# Designing a minibinder for Psychrobacter thiopurine S-methyltransferase

Target sequence: MNAEFWHSRWQEKRIGFNQSAVNPLLRRYFKQLNVPAGSRIFVPLCGKSIDMAWLAAQGYDVVGVELVETAVQEFFTEQNISPTVHQHADNSAIKYYQGQLSGQTITLWVADIFALSSEDIGSVNAVYDKAALIALPADMRVQYSAQMYQLSANAPQFIITLTYDQSKKSGTAVLYQ

Starting binder: HSSKRIRRRILITLRVDEEGRIRVTVYVIDTDDDGVVVRVLPDTVYTPEEFQEYLREIDENSQ

Predicted complex (target, then binder):
């Protein structure tokens, strides 16, 4: 019944990060990752996040992955970009959209992130991972971490995560014990 | 000095406590062949209203 616990919509409302504004914690702290200008930033489970536009404005290329094609299309529409669309060489269910923003290349894969390889997305220099705002079961966290390691070749990571206070047992499905 | 490849992670944790307050903790985690170094910024704790104001102030200071 409550698979929606894993999406933690209650926590999203309380925190307000799922809005149209650039994540302020990204803006405040990303520079501490020491990623050179022109680097290629990987954004897993990116949706249509405006954070990708901020990264481009900072002088980074962006590679995102999102399962829902309409979210990818809406990102480009809302940025007034006419992207090119490309099919995956071996799997016709996988495609990527590519466009220019702020002089930088944004590439958004429409795919299950577990179906992609590092050869698909190419070399990336860092990871911006806000998908940890989505509660995952412990076994899926291990698989997700392994996938991030493989896709990024263990590049530097900027991670925003949301956890429950463990003293509140009633909400423990999000706690990663 | 030895040849090292340092791999950095910035981990920002947010949690909601039993009073509904938002606790923000920032970790700077550097890993190399010799081990892991962690620097932790002090916790900040906000009511939901304070957290929305904090987010707005950060946003404006980035203008």
């Amino acid at each position: 019944m409550n698979a929606e616990f894993w999406h933690s919509r209650w926590q999203e409302k309380r925190i307000g990060f799922n809005q149209s504004a650039v994540n302020p914690l990204l803006r405040r702290y990303f520079k501490q990752l020491n990623v050179p200008a022109g680097s290629r930033i990987f954004v897993p489970l990116c949706g249509k996040s405006i954070d990708m536009a901020w990264l481009a404005a900072q002088g980074y290329d962006v590679v995102g992955v999102e399962l829902v094609e309409t979210a990818v299309q809406e990102f480009f529409t809302e940025q007034n970009i006419s992207p090119t669309v490309h099919q995956h060489a071996d799997n016709s269910a996988i495609k990527y959209y590519q466009g220019q923003l702020s002089g930088q290349t944004i590439t958004l894969w429409v795919a299950d992130i577990f179906a992609l390889s590092s050869e698909d997305i190419g070399s990336v220099n860092a990871v911006y991972d806000k998908a940890a705002l989505i509660a995952l079961p412990a076994d899926m966290r291990v698989q997700y971490s392994a996938q991030m390691y493989q896709l990024s070749a263990n590049a530097p990571q900027f991670i925003i995560t949301l956890t429950y206070d463990q003293s509140k047992k009633s909400g423990t499905a999000v706690l990663y014990q | 000095h030895s040849s090292k490849r340092i791999r950095r992670r910035i981990l920002i944790t947010l949690r909601v406590d039993e009073e509904g307050r938002i606790r923000v903790t920032v970790y700077v985690i550097d890993t190399d062949d010799d081990g892991v170094v962690v620097r932790v910024l002090p916790d900040t704790v906000y009511t939901p209203e304070e957290f929305q104001e904090y987010l707005r102030e950060i946003d404006e200071n980035s203008q």

All structures and shifts in binding described here are computed from modelled complexes, and none is measured.

## The first strand and the helix contacts

Round 1. What do Arg7Glu, Arg8Ser and Ile58Lys do to the starting binder, our first reference?

Prediction: Computed binding goes down. Ser8 lacks arginine's hydrogen bond to the backbone of target Gln32, Glu7 loses target Ala155, and Lys58 leaves target Pro24 and Arg28. Any of these losses could be responsible.

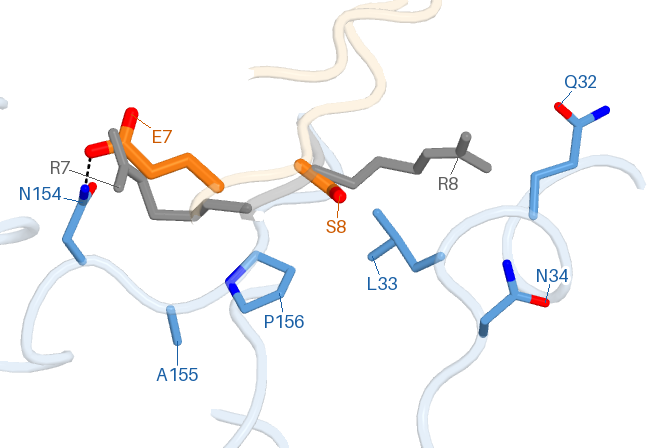
Arg8Ser and Arg7Glu, old side chains in gray and new in orange, with target Gln32, Asn154 and Pro156 in blue. Throughout, dashed lines are the polar contacts of just the one model drawn; the text goes by what most predictions agree on, which may be fewer bonds.

Round 2. How do Ile10Leu, Val16Glu and Tyr54His fare?

Prediction: Computed binding holds about level, so the reference stays. Leu10 adds target Tyr29 and Glu16 forms a salt bridge with target Arg14, while His54 gives up target Leu25 and a hydrogen bond to target Arg28. Gains and losses may cancel.

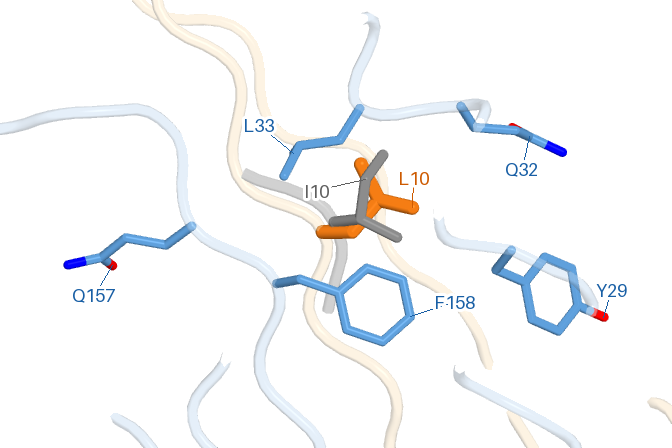
Ile10Leu with target Tyr29, Leu33 and Phe158.

Round 3. What follows from Arg9Tyr, Leu41Ile and Gln52Pro?

Prediction: The calculation shows no real preference. The binder resettles, and position 9 trades its hydrogen bond with target Gln157 for one with target Asn154. Pro52 cannot donate glutamine's hydrogen bond to the backbone of target Ile15.

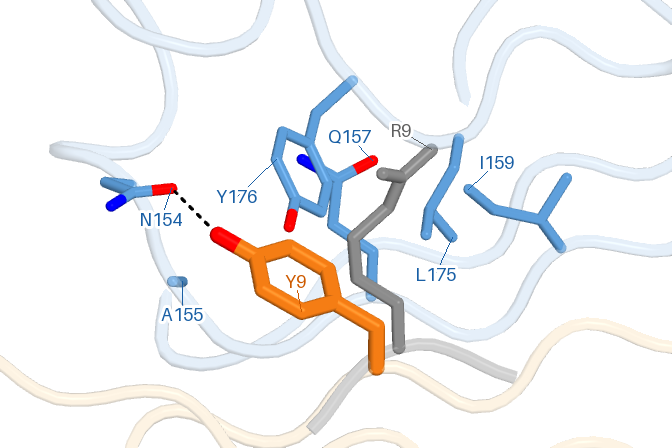
Arg9Tyr with target Asn154, Gln157 and Ile159.

Round 4. What about Thr13Ile with Leu55Val?

Prediction: Computed binding is essentially unchanged. Ile13 reaches target Thr163 as well as Thr161, while the shorter Val55 keeps target Pro24 but loses target Phe17.

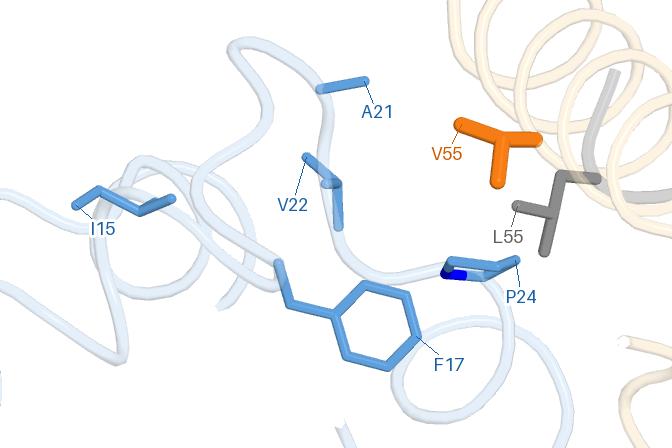
Leu55Val with target Phe17 and Pro24.

Round 5. How does the binder respond to Arg8Met, Ile12Leu and Val26Ile?

Prediction: The calculation disfavors them. The first strand slips along its partner, so the backbone at position 12 pairs with target Thr161 and Thr163 instead of Ile159 and Thr161. Leu12 keeps target Leu25 but loses target Tyr29, Phe158 and Ile160, and Ile26 also leaves that tyrosine.

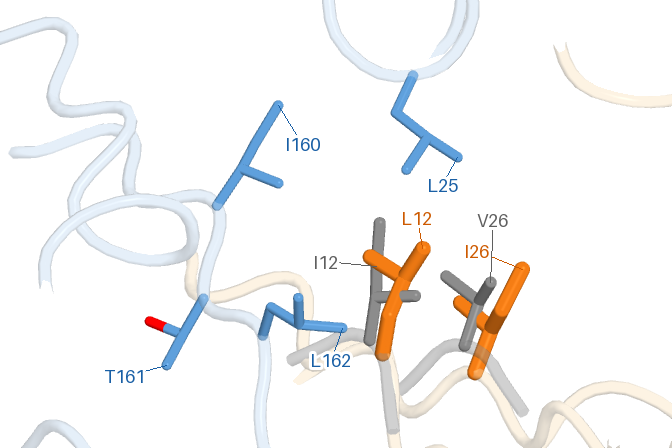
Ile12Leu and Val26Ile with target Leu25 and Ile160, the old binder overlaid on the new pose.

Round 6. What happens with Leu14Glu and Glu19Lys?

Prediction: Computed binding goes down. Leu14 lies against target Ile15, Phe17 and Leu25; Glu14 exchanges these, and its backbone pairing, for target Leu162. Position 19 stays off the interface, so the likelier cause is a charge placed in a hydrophobic patch.

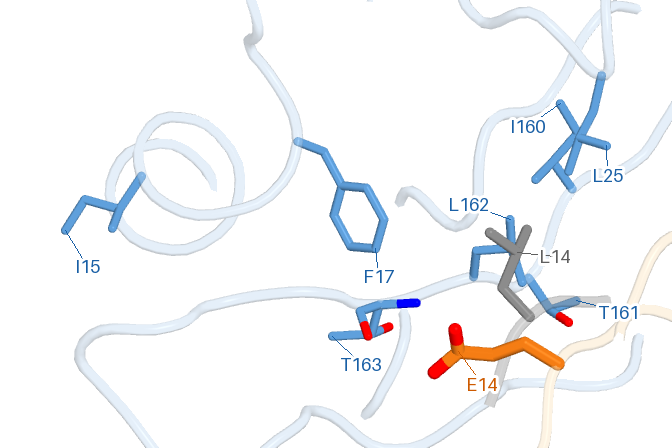
Leu14Glu with target Ile15, Phe17, Leu25 and Leu162.

Round 7. Where do Arg8Trp, Val16Ala and Ile58Pro lead?

Prediction: Computed binding stays about the same. Trp8 retains only backbone pairing, but binder Arg7 takes over its contacts with target Gln32 and Leu33, perhaps compensating. Ala16 loses target Arg14, and Pro58 moves to target Arg27.

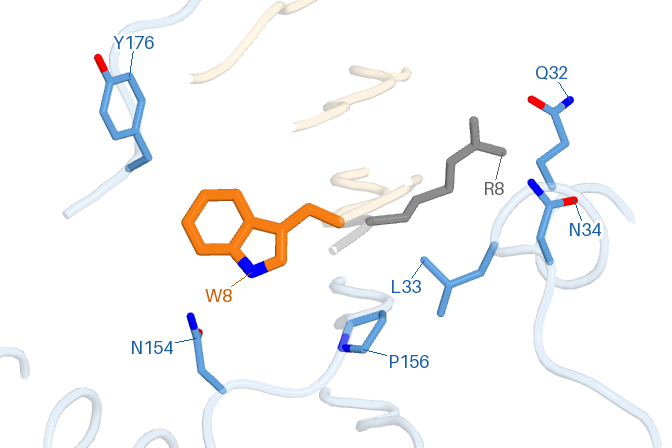
Arg8Trp with target Gln32, Leu33 and Pro156.

Round 8. What is the effect of Leu14Phe and Ile22Tyr?

Prediction: The pair is disfavored by the calculation. Phe14 touches target Leu25 and Leu162 but loses target Ile15, Phe17 and the backbone pairing, while Tyr22 finds no lasting partner. The rings may be too bulky for the original fit.

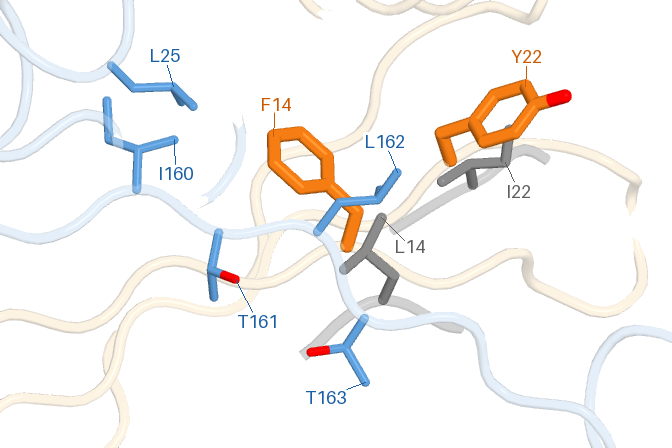
Leu14Phe and Ile22Tyr with target Leu25 and Leu162, the old binder overlaid on the new pose.

## The strand's ends and their surroundings

Round 9. What do Arg9Lys, Val16Leu and Leu41Gln bring?

Prediction: Computed binding goes up, and this design becomes the reference. Where valine meets only target Arg14, Leu16 also reaches target Ile15 and Tyr164, and its backbone pairs with target Thr163 and Asp165. Lys9 keeps target Ile159 but loses target Gln157, and Gln41 remains peripheral. The longer hydrophobic side chain at 16 is a plausible cause, though it is not tested alone.

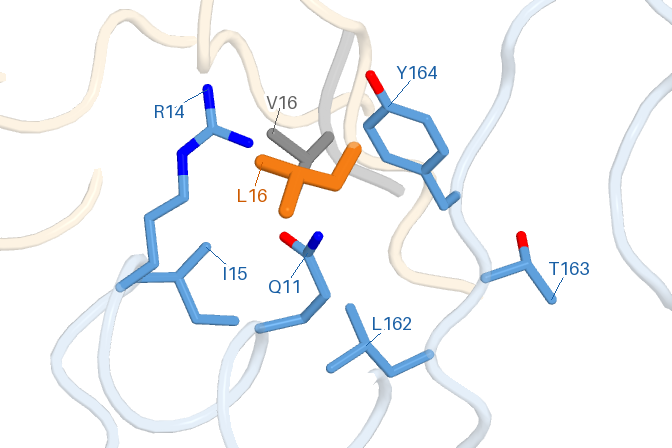
Val16Leu with target Arg14, Ile15 and Tyr164.

Round 10. How do Glu19Pro and Gln52Asn compare with the reference?

Prediction: They are disfavored by the calculation. Asn52, one carbon shorter, misses the hydrogen bond to the backbone of target Ile15, and binder Leu14 and Tyr54 drift from target Leu25. Round 3 loses that bond without a net cost, so Pro19 may contribute by stiffening its loop.

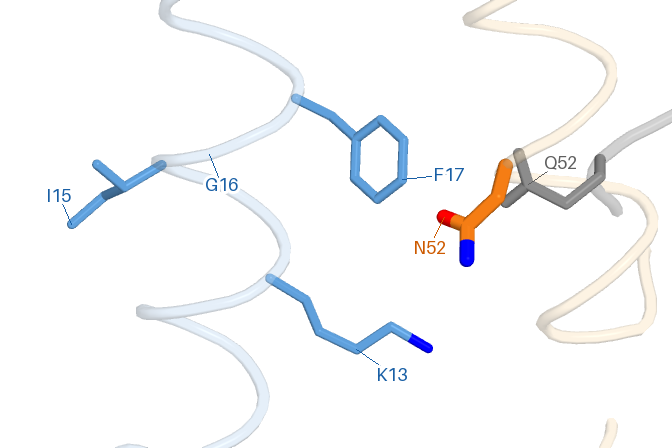
Gln52Asn with target Lys13, Ile15 and Gly16.

Round 11. What results from Leu16Arg, Glu18Ile and Gln41Phe?

Prediction: Computed binding goes down. Arg16 gives up leucine's contacts and Ile18 leaves target Lys169, each merely grazing target Asp165. Phe41 gains target Tyr29 and Gln32, apparently too little to compensate.

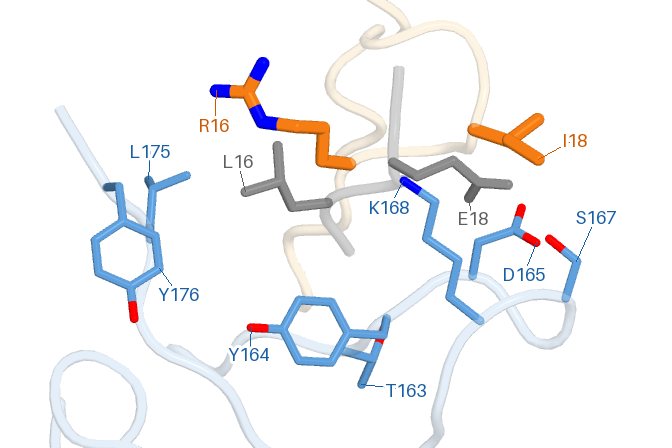
Leu16Arg and Glu18Ile with target Tyr164, Asp165 and Lys168.

Round 12. What about Arg15Asn with Tyr54Lys?

Prediction: The calculation disfavors this pair. Asn15 gains a hydrogen bond to target Thr163, but Lys54 loses tyrosine's contact with target Leu25, and binder Ile58 leaves that leucine too. A flexible, charged side chain probably covers this nonpolar spot poorly.

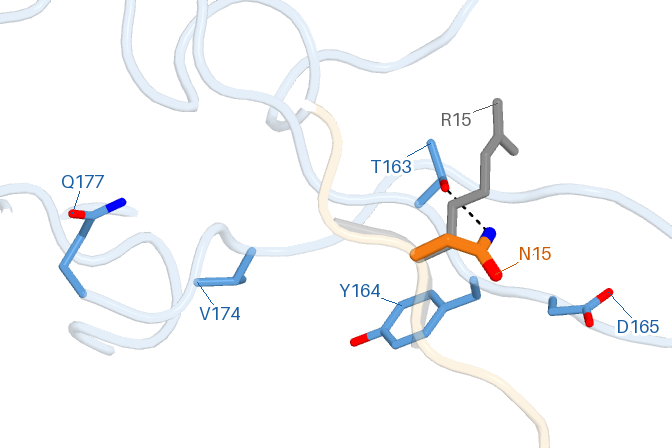
Arg15Asn with target Thr163, Tyr164 and Asp165.

Round 13. How do Leu16Glu and Ile22Ala fare?

Prediction: Computed binding goes down. Both positions lose target Ile15, as does binder Phe51. Glu16 is tolerated in round 2, but there it replaces valine, which has fewer contacts to lose, and forms a salt bridge that is absent here.

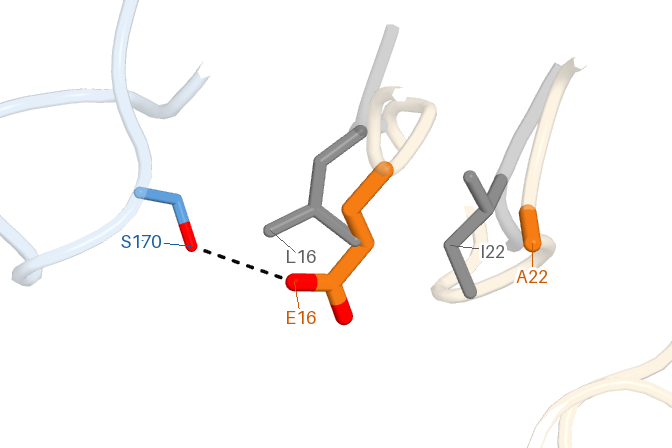
Leu16Glu and Ile22Ala with target Ser170, the old binder overlaid on the new pose.

Round 14. What happens with Arg8Phe and Leu16Lys?

Prediction: Computed binding goes down sharply. Phe8 keeps target Leu33 but lacks the hydrogen bond to target Gln32, and Lys16 disengages from the target. Loosening both ends of the strand together may explain the size of the drop.

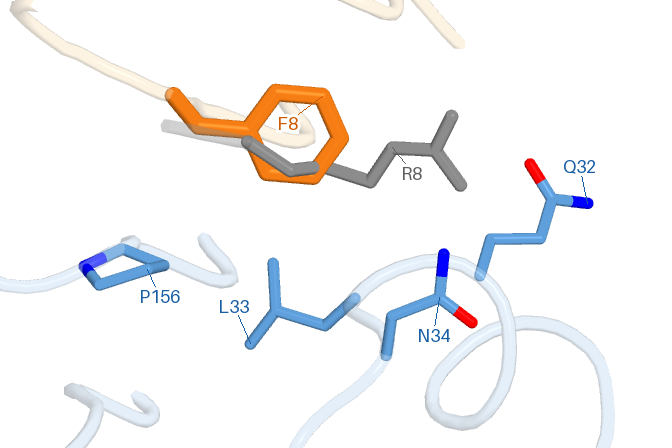
Arg8Phe with target Gln32, Leu33 and Pro156.

## The C-terminal segment and the strand's start

Round 15. What do Gln41Leu and Ile58Phe do?

Prediction: The calculation favors them, and both enter the reference. Ile58 rests against target Pro24, Leu25 and Arg28, whereas Phe58 lies against target Arg14 and Ile15 and pairs with that arginine's backbone. The ring may suit the nonpolar parts of both side chains. In the rearranged complex, binder Leu14 reaches target Trp10, and binder Leu16 gains target His7 while losing its backbone pairing. Leu41 only skims the surface, pointing to Phe58 without isolating it.

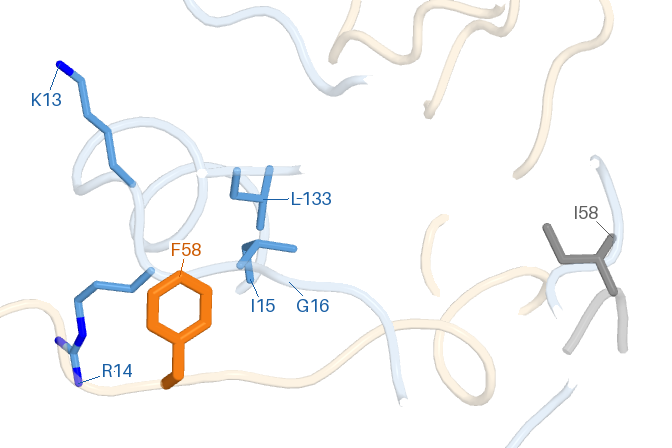
Ile58Phe with target Arg14 and Ile15, the old binder overlaid on the new pose.

Round 16. What follows from Lys9Arg and Phe58Ile?

Prediction: They are strongly disfavored by the calculation. Ile58 abandons target Arg14 and Ile15 for Pro24, and the strand contacts just gained with target Trp10 and His7 disappear. Binder Arg9 recovers its hydrogen bond to target Gln157, which seems insufficient.

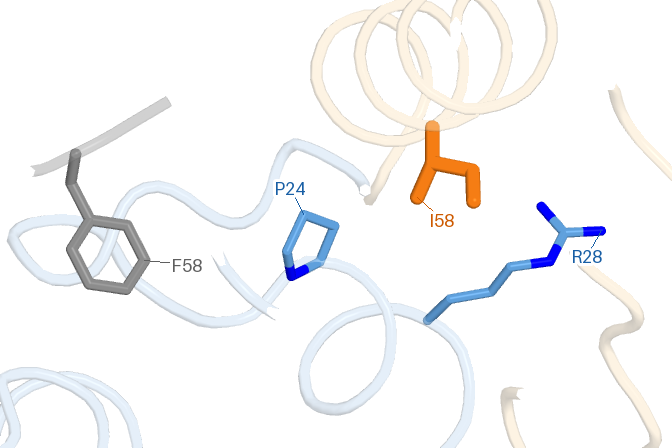
Phe58Ile with target Pro24 and Arg28, the old binder overlaid on the new pose.

Round 17. Where do Lys9Gln, Glu49Gln and Glu57Trp lead?

Prediction: Computed binding goes down. Glu57 forms salt bridges with target Arg9 and Arg14, which neutral Trp57 cannot replace. Gln9 keeps target Ile159 and position 49 stays off the interface, so the lost charge pairing is the likeliest explanation.

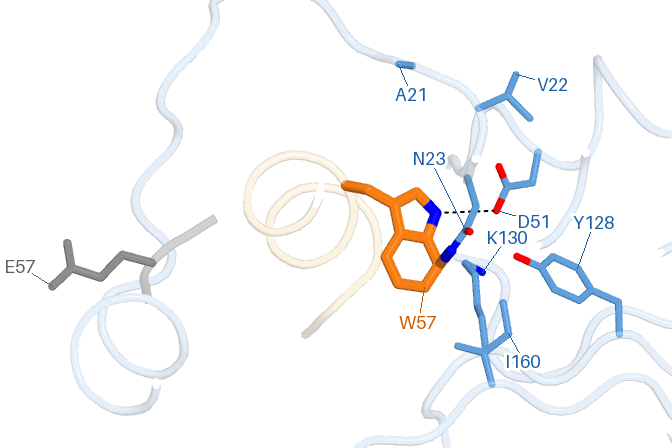
Glu57Trp with target Ala21, Val22 and Asn23, the old binder overlaid on the new pose.

Round 18. What is the effect of Leu41Ile and Phe58Ile?

Prediction: Computed binding goes down steeply. Ile41 meets target Tyr29, but Ile58 again leaves target Arg14 and Ile15, settling by target Pro24 and Arg27. Two large losses share Phe58Ile, suggesting that the ring supports the rearranged interface.

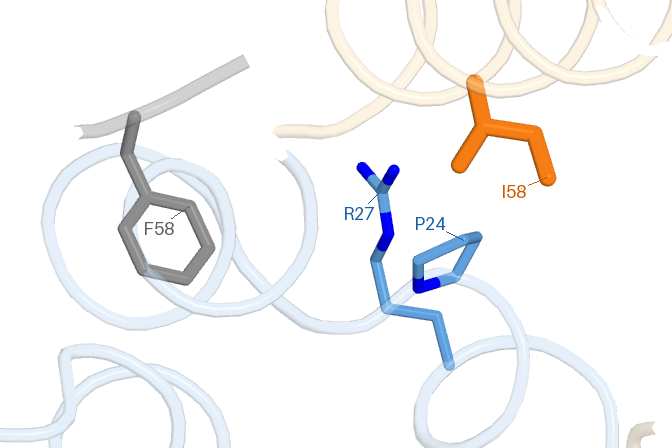
Phe58Ile with target Pro24 and Arg27, the old binder overlaid on the new pose.

Round 19. How do Arg8Tyr, Leu41Gln and Glu49Tyr fare?

Prediction: The calculation strongly disfavors them. Tyr8 trades target Gln32 and Leu33 for a hydrogen bond to target Asn154, Gln41 bonds to target Gln32, and Tyr49 has no stable partner. As the binder moves, its Ile22 loses target Trp10. These contacts do not clearly explain so large a drop.

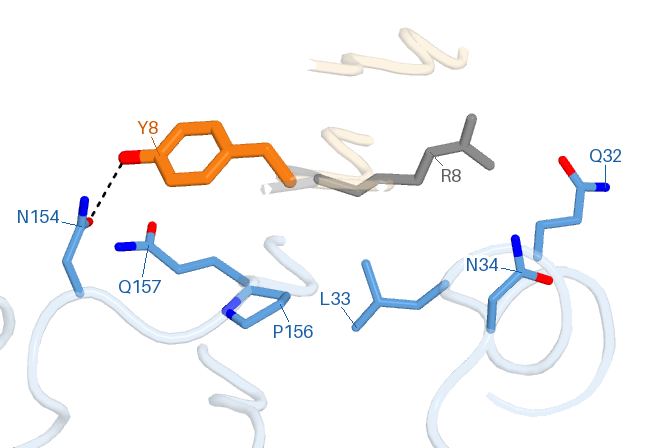
Arg8Tyr with target Gln32, Leu33 and Asn154.

## The whole interface

The best design comes from round 15 and is strongly favored over the start by the calculation. It carries Arg9Lys, Val16Leu and Ile58Phe, with position 41 back at leucine, and its interface is predicted with confidence.

Final binder: HSSKRIRRKILITLRLDEEGRIRVTVYVIDTDDDGVVVRVLPDTVYTPEEFQEYLREFDENSQ

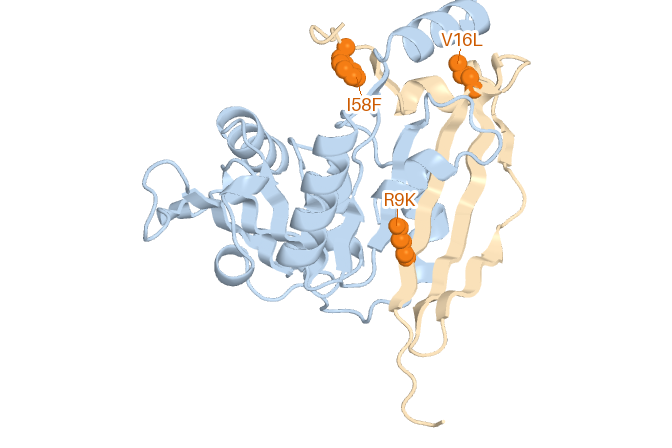
The final complex, with the target pale blue, the binder pale orange and side chains that differ from the start as orange spheres.

The predictions favor a binder strand whose backbone pairs with target Gln157 through Thr163. Its hydrophobic Ile10, Ile12 and Leu14 cover a surface including target Leu25, Tyr29, Leu33 and Phe158. At one end, binder Arg8 donates a hydrogen bond to the backbone of target Gln32; at the other, binder Leu16 meets target His7 and Trp10.

They also favor a second stretch of backbone pairing, from binder Tyr54, Arg56 and Phe58 to target Asn18, Gly16 and Arg14. Here the preferred side chains appear to be an aromatic ring at binder position 58 and an acid at 57, facing the target's arginines.

Because changes always come in groups, these preferences are inferences. The predictions argue against a charge or a bulky ring at binder position 14, a charge replacing Leu16, removing the acid at 57 and returning Phe58 to isoleucine. They also favor keeping binder Arg8, whose replacement is tolerated only in the round where its neighbor takes over its contacts.